A nanobody against a VOC domain-containing protein, followed one mutation at a time

The target was a VOC domain-containing protein from the Terrabacteria group, possibly a single domain of it: MATARIGSITLDCDDPVALADFWSAMLDGVVTHTTERYACVRAGSLVLTALRVPDHRPPEWPGGAVPKQMHLDLVVADLDDGAAEAVRLGARLSPEQFAPELCRVLFDPAGHPFCVCLDREPF

The starting nanobody, with residues numbered sequentially along the chain: QVQLQESGGGLVQAGGSLRLSCAASGSNFSNAQMGWYRQAPGKQREFVAISVGDLTLYAGSVKGRFTISRDNAKNTVYLQMNSLEPEDTAVYYCNVHTTRARYWGQGTQVTVSA

Predicted structure:
């Protein structure tokens, strides 16, 4: 038995509803809770919490004044299709890519970097 | 003050070609996502193509027929549309998406007749 289980991953933002709408569409999930301060998305066993924070400053990648600390890796069947769908839903594709044949780096509506990746170990 | 000005729309017969241009002003967009969306009457605006860095992405319905390109010195993005079909009829909108904002042009009408 593990001491704990993951309950939620929290993403800071200035607009919880907009961020939750993006992630629910992206992951085929459901917005389960909405308050003035946060919105939650459930997608299978994953819960994402979009949390309003004062003076949210979008992270940068690569590097910068507010660097990325954590990101999600999403498994997709096709990199171009996955990236195009994310862009359609409101993400922005990064002009810089480190391994574009395996992954694509994008930013969600709150500016958090994330990747869409082909299925491979350790996924 | 960011402004996007589309040009190059018009009427063309099926199988024909058009080239759209979108000149951006008010900022340098060489690192921004620049692209094209379209909206047919009674439908939602849909993604067509984007260019960012060395990457391009296309909607499946236009892949192989449309080509996006950009000239960073002119702050301009282009859409070369070949093998046009009546279902490509729509208002085409230029879009620029930066870390801070999304910007939209006024749109240019493309009409493809049978």
């Amino acid at each position: 038995m593990a001491t704990a289980r993951i309950g939620s991953i929290t993403l800071d933002c200035d607009d919880p509803v907009a961020l939750a709408d993006f992630w629910s569409a992206m992951l085929d999930g459901v917005v389960t809770h909405t308050t003035e301060r946060y919105a939650c998305v459930r997608a299978g066993s994953l819960v994402l919490t979009a949390l309003r924070v004062p003076d949210h400053r979008p992270p940068e990648w690569p590097g910068g004044a507010v660097p990325k600390q954590m990101h999600l890796d999403l498994v997709v069947a096709d990199l171009d299709d996955g990236a195009a769908e994310a862009v359609r839903l409101g993400a922005r594709l990064s002009p810089e890519q480190f391994a574009p044949e395996l992954c694509r780096v994008l930013f969600d509506p709150a500016g958090h970097p994330f990747c869409v990746c082909l299925d491979r170990e350790p996924f | 003050q960011v402004q996007l000005q589309e040009s190059g729309g018009g009427l063309v017969q099926a199988g024909g070609s058009l080239r759209l241009s979108c000149a951006a002003s008010g900022s340098n967009f060489s690192n921004a996502q620049m692209g094209w969306y379209r909206q047919a009457p009674g439908k939602q605006r849909e993604f067509v193509a984007i260019s960012v860095g060395d990457l391009t992405l296309y909607a499946g319905s236009v892949k192989g027929r449309f080509t996006i390109s950009r000239d960073n010195a002119k702050n301009t993005v282009y859409l070369q549309m070949n093998s046009l079909e009546p279902e490509d009829t729509a208002v085409y909108y230029c879009n620029v998406h930066t870390t801070r904002a999304r910007y939209w042009g006024q749109g240019t009408q493309v009409t493809v007749s049978a």

Every structure and every effect on binding described here came from computation; none was measured at the bench.

The first variant carried Leu57Met, in CDR2 of the binder, and was a far poorer predicted binder than the parent sequence, here the starting nanobody. In the parent model, Leu57 rested against the target's Asp80 and Ala83 on a helix and Leu93 in a loop. With Met57 the model gave no trustworthy placement, so its new contacts are unknown. Methionine is also nonpolar and of similar size, so the contacts do not explain so large a drop. The parent was kept.

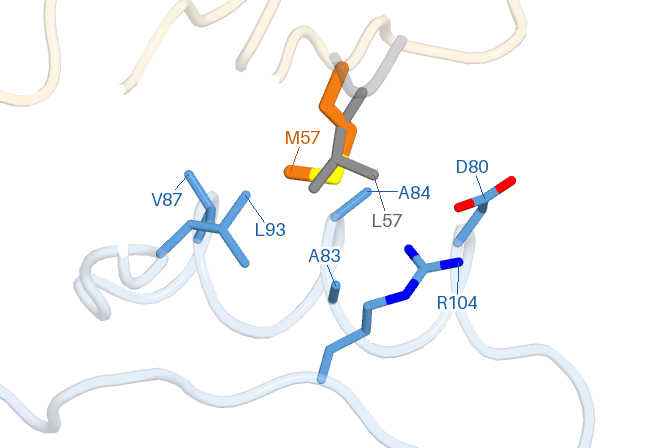
Close-up of Leu57Met, with the old side chain gray, the new one orange and target residues including Asp80, Ala83 and Leu93 blue. In every panel, a dashed line is a polar contact in that particular model; the text follows the consensus of the predictions, so the two can differ.

His97Asn, in CDR3, was computed to be strongly unfavorable against the same parent. His97 had lain against the target's Arg92, a loop residue. The interface of the Asn97 variant could not be modelled with confidence. One possible reason is the loss of the aromatic ring, a flat surface that can suit an arginine side chain; asparagine has only a small polar amide. The starting sequence remained the parent.

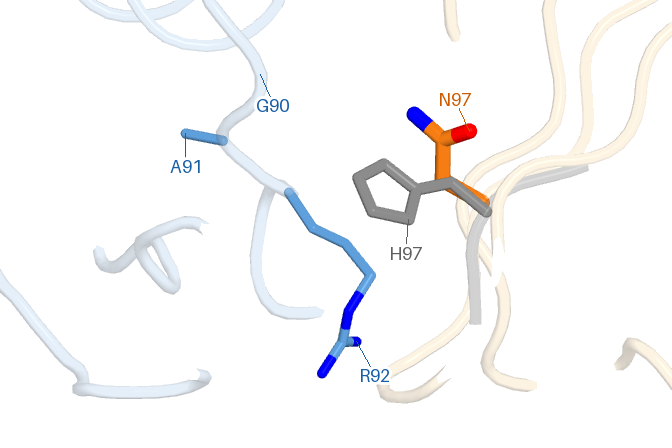
Close-up of His97Asn, with the target's Gly90, Ala91 and Arg92.

Predicted affinity fell sharply with Leu57Gln, a second mutation at CDR2 position 57. The leucine being replaced was the one touching the target's Asp80, Ala83 and Leu93, and the glutamine version again had no reliable modelled pose. Glutamine is polar, which may sit poorly beside Ala83 and Leu93, but that cannot be the whole story, since nonpolar methionine had also done badly here. The parent did not change.

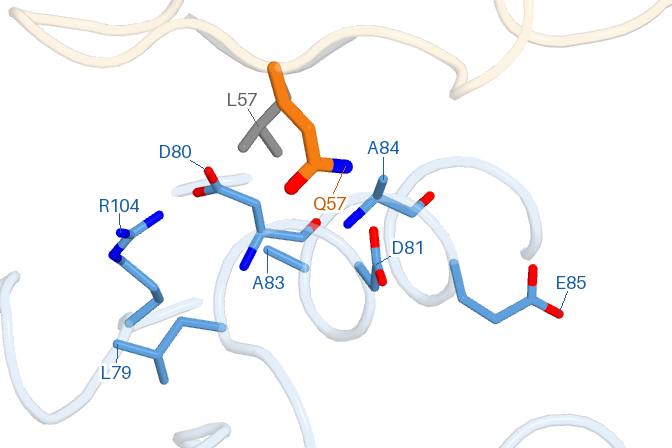
Close-up of Leu57Gln, the variant laid onto the earlier design's pose, with target residues including Asp80, Ala83 and Ala84.

Leu55Ile, also in CDR2, gave a better predicted binder and became the new parent sequence. Both side chains were modelled against the target's loop residues Leu93 and Gln97, so the listed partners at position 55 were the same before and after. Elsewhere, the binder's Leu57 no longer touched Leu93. Isoleucine is as greasy as leucine but branches closer to the backbone, and that different shape may fit slightly better; the contacts themselves do not show why the variant gained.

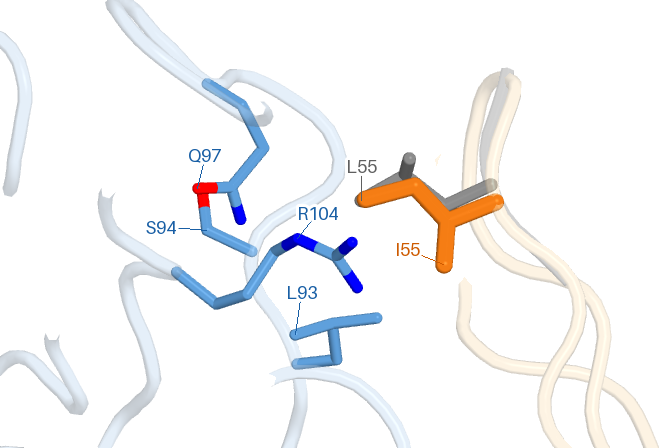
Close-up of Leu55Ile, with the target's Leu93, Ser94, Gln97 and Arg104.

Val52Pro, tested in the parent now carrying Ile55, was far inferior by the score. Val52 belongs to CDR2 and had nestled against the target's Leu93 and Pro95. No dependable pose was obtained for Pro52. Proline is nonpolar too, so greasiness was not what was lost; its ring stiffens the backbone, which may have disturbed the loop. Val52 stayed in place.

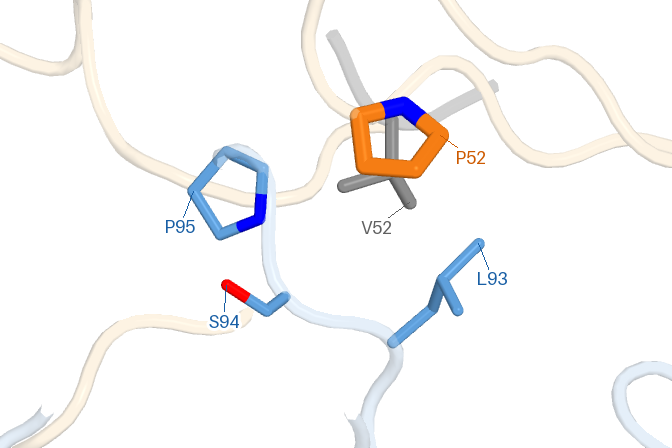
Close-up of Val52Pro, with the target's Leu93, Ser94 and Pro95.

The next variant, Ile50Pro, was likewise a much poorer predicted binder than the parent. Ile50, another CDR2 residue, had been in contact with the target's Val87 on the helix and Leu93 in the loop, one greasy side chain among others. The model offered no credible arrangement for Pro50. The replacement gives up a branched, flexible side chain for a smaller, rigid one, a plausible source of the loss. The parent was unchanged.

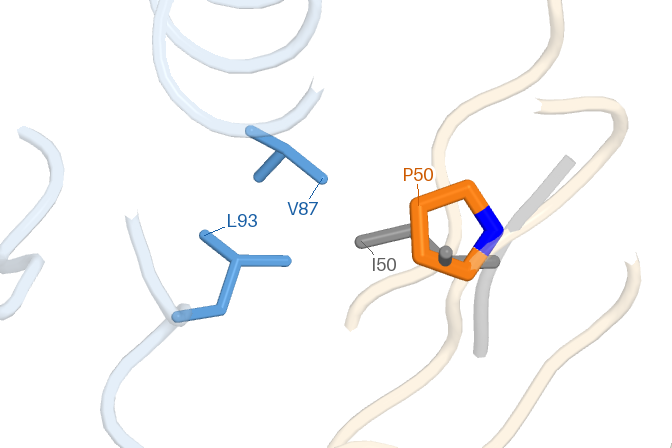
Close-up of Ile50Pro, with the target's Val87 and Leu93.

Leu57Arg was computed to be highly unfavorable. In the current parent, Leu57 sat against the target's Asp80, Ala83 and Ala84. An arginine might have been expected to welcome the negative charge of Asp80, yet the variant produced no confident interface. Placing a long, charged chain beside two small alanines may be costly, although charge cannot account for the earlier failures of methionine and glutamine at this position. Leu57 was retained.

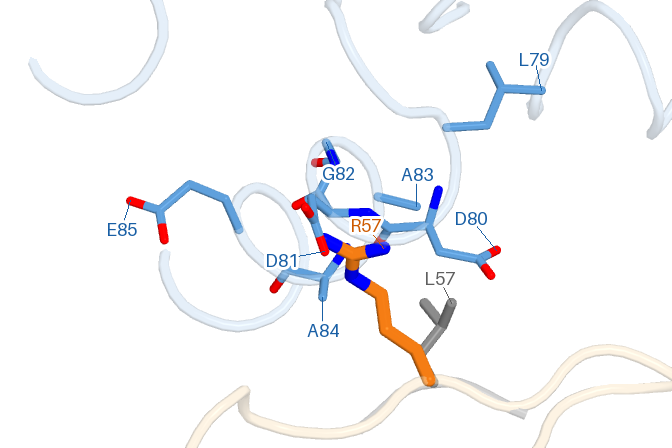
Close-up of Leu57Arg, the variant laid onto the earlier design's pose, with target residues including Asp80, Asp81, Ala83 and Ala84.

With Thr99Val, in CDR3, predicted affinity was essentially unchanged, and the parent was kept. Thr99 had touched the target's Arg92, and Val99 did the same. The two side chains are nearly equal in size, with a methyl group taking the place of a hydroxyl, so the result suggests that the hydroxyl contributed little to predicted binding.

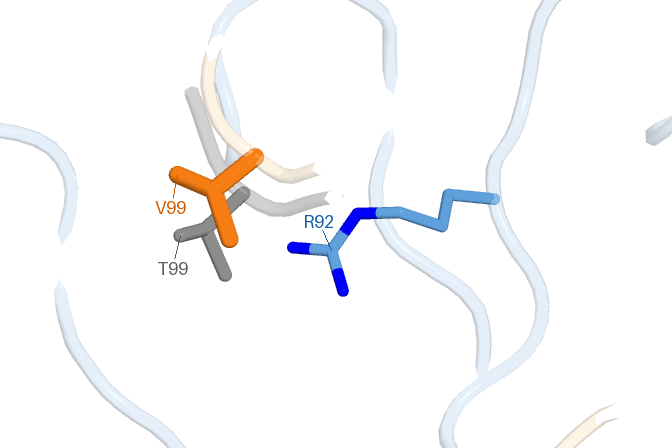
Close-up of Thr99Val, with the target's Arg92.

Gln33Asn, in CDR1, was superior by the score and was carried forward, so the parent now held both Asn33 and Ile55. Gln33 had rested on the target's Arg92 while its side chain hydrogen-bonded to the backbone of Leu93. Asn33 kept both interactions and also touched the Leu93 side of the loop more closely. Further away, the binder's Asn31 met the target's Pro95, and Ile55 reached Arg104. Asparagine carries the same amide on a shorter chain, which may let the binder settle closer.

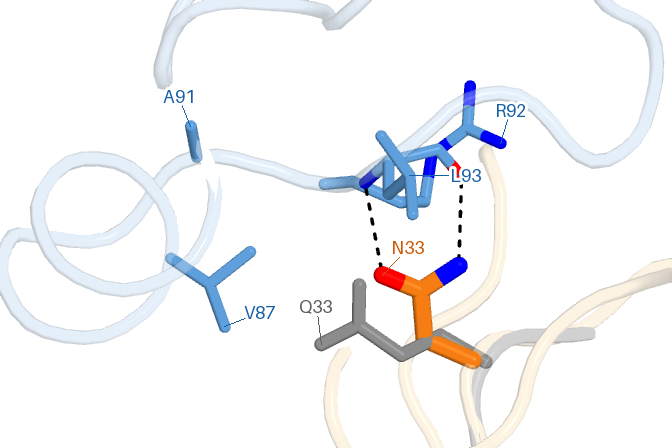
Close-up of Gln33Asn, with the target's Val87, Ala91, Arg92 and Leu93.

Val52Trp was predicted to bind far more weakly than this new parent. Val52 still lay against the target's Leu93 and Pro95, whereas the tryptophan variant had no pose worth trusting. Tryptophan is much bulkier than valine and may simply not fit. Size was not the issue with proline at the same position, so the two losses need not share a cause. The parent kept Val52.

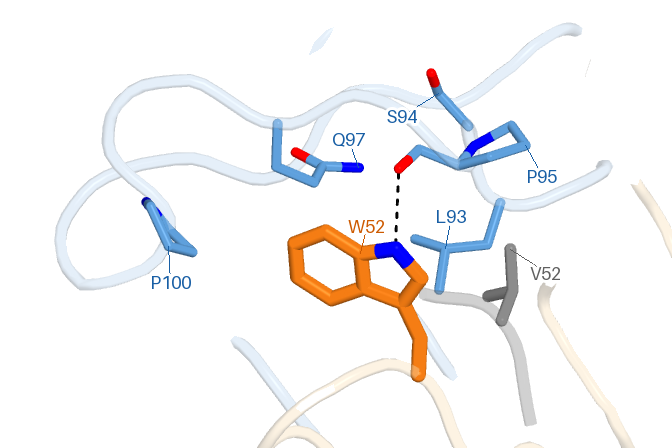
Close-up of Val52Trp, with target residues including Leu93, Pro95 and Gln97.

His97Asn, now placed in the parent with Asn33 and Ile55, was again a poorer predicted binder, though the deficit was smaller than in the starting sequence. This time the interface could be modelled: Asn97 still touched the target's Arg92, as His97 had, and the binder's Phe47 gained a contact with Ala84. Keeping the same partner did not preserve the score, which fits the idea that the histidine ring offers Arg92 a better surface than a small amide does. His97 was kept.

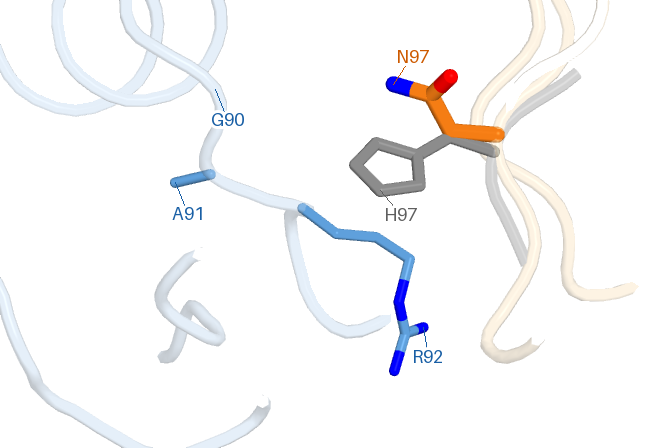
Close-up of His97Asn in the later parent, with the target's Gly90, Ala91 and Arg92.

Ile50Leu, in CDR2, left predicted affinity about where it was, and the parent stood. Ile50 had been touching the target's Val87; Leu50 touched Val87 and Leu93. Around it, the binder's Phe47 exchanged Val87 for Ala84, and Ile55 lost Arg104. These small gains and losses may have cancelled out. Leucine and isoleucine are equally greasy and alike in size, so either seems acceptable here, in contrast to proline.

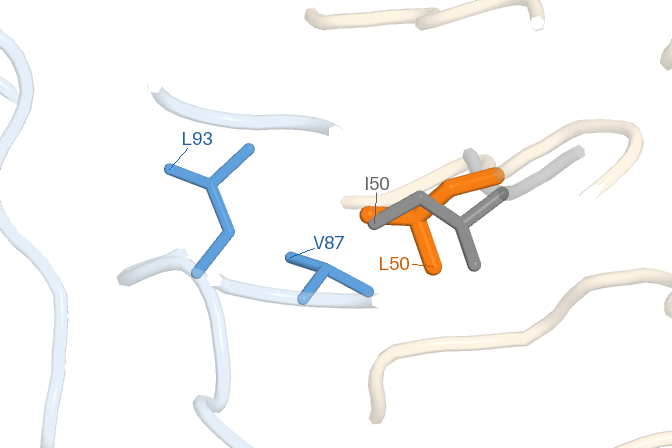
Close-up of Ile50Leu, with the target's Val87 and Leu93.

Leu57Tyr brought a large drop in predicted affinity. The parent's Leu57 lay along the helix at the target's Asp80, Ala83 and Ala84, and no convincing pose emerged for Tyr57. The bulky, hydroxyl-bearing ring may be too large for this spot, but methionine, which is not bulkier in the same way, had fared badly as well. Position 57 looked intolerant for reasons the contacts do not settle, and Leu57 remained.

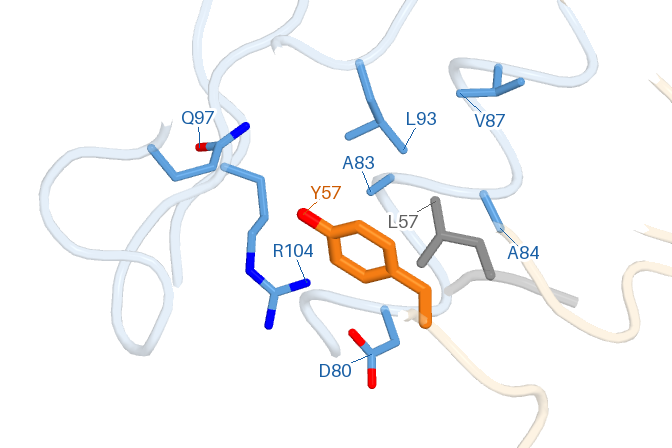
Close-up of Leu57Tyr, with target residues including Asp80, Ala83, Ala84 and Leu93.

Ile55Arg was computed to be unfavorable, and Ile55 stayed in the parent. Ile55 had touched the target's Leu93, Gln97 and Arg104. Arg55 gave up Leu93, kept Gln97 and met Pro100, but it also placed its positive charge close to that of Arg104. Repulsion between the two is a likely contributor. The binder's Tyr37, whose side chain gained a hydrogen bond to the backbone of Val87, and Leu57, which touched Leu93, did not make up the difference.

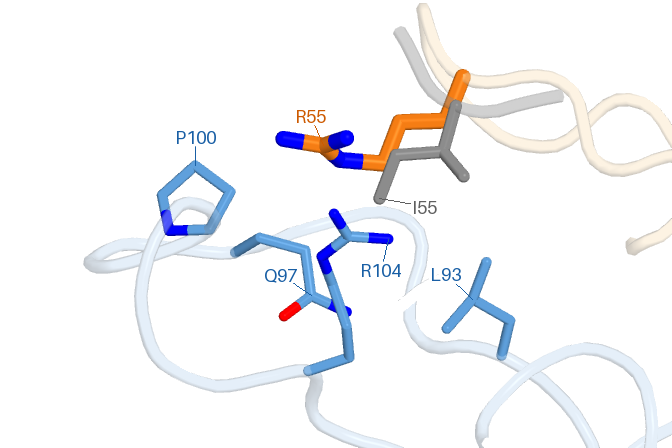
Close-up of Ile55Arg, with the target's Leu93, Gln97, Pro100 and Arg104.

Thr99Pro, in CDR3, was a better predicted binder and was taken up as the new parent, joining Asn33 and Ile55. Thr99 and Pro99 both rested on the target's Arg92, so the contacts do not explain the gain. Proline's rigidity may help hold the CDR3 loop in a suitable shape, though this is only an inference.

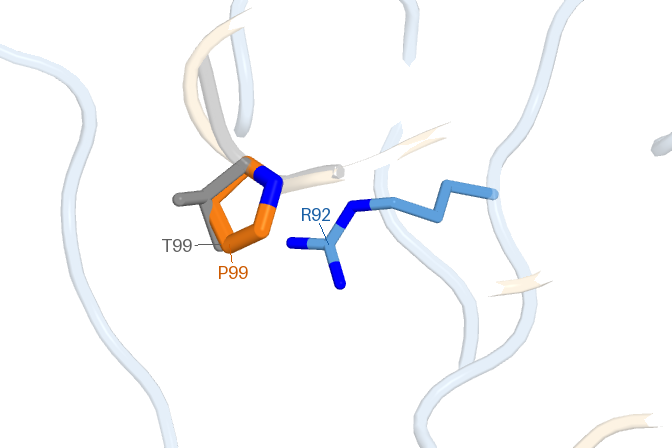
Close-up of Thr99Pro, with the target's Arg92.

Tyr58Phe, in CDR2, made almost no difference to predicted affinity, and the parent was kept. The mutation removes only a hydroxyl group. Both Tyr58 and Phe58 sat at the edge of the interface, no more than grazing the target's Ala84, so a neutral result is unsurprising.

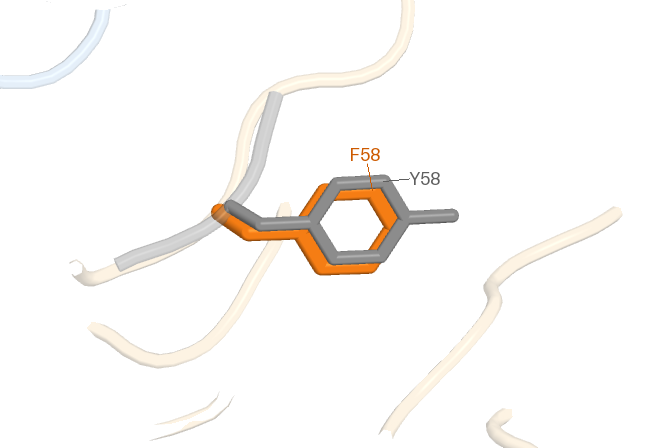
Close-up of Tyr58Phe, where no target residue is close enough to be drawn.

The best design overall was therefore the parent carrying Gln33Asn, Leu55Ile and Thr99Pro, predicted to be a far better binder than the starting nanobody, with a confidently modelled interface: QVQLQESGGGLVQAGGSLRLSCAASGSNFSNANMGWYRQAPGKQREFVAISVGDITLYAGSVKGRFTISRDNAKNTVYLQMNSLEPEDTAVYYCNVHTPRARYWGQGTQVTVSA

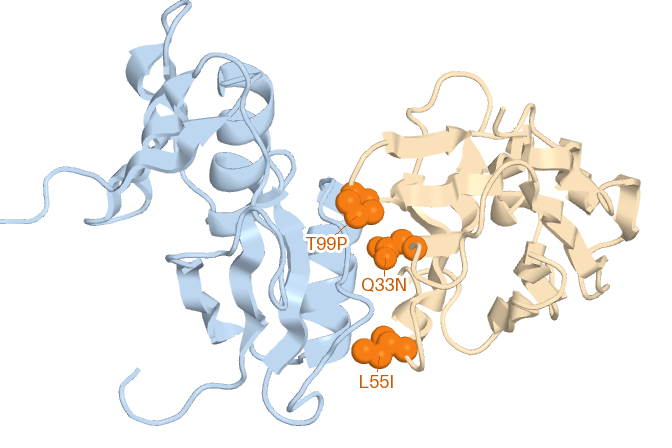
The whole final complex, target pale blue and binder pale orange, with the side chains that differ from the start shown as orange spheres.

For this target, the predictions favor a binder that covers the Arg92 to Gln97 loop and the neighboring helix with mostly greasy, well-sized side chains. In CDR2, position 57 favored leucine beside Asp80, Ala83 and Ala84, and every replacement tried there was costly, even the conservative one. Position 50 accepted isoleucine or leucine near Val87 but not proline. Position 52 favored valine against Leu93 and Pro95, over both proline and tryptophan. Position 55 favored isoleucine; a positive charge there is best avoided, with Arg104 so near.

Around Arg92, the predictions favor a short amide at position 33, which also hydrogen-bonds to the backbone of Leu93, and histidine rather than asparagine at position 97. Position 99 took threonine or valine equally well and did better with proline, although valine and proline were tested in different parents. Proline was thus helpful in CDR3 but harmful at both CDR2 positions where it was tried. The model also shows the binder's Lys63 in a salt bridge with the target's Asp81 and Asn31 against Pro95; neither residue was mutated, so their worth remains untested.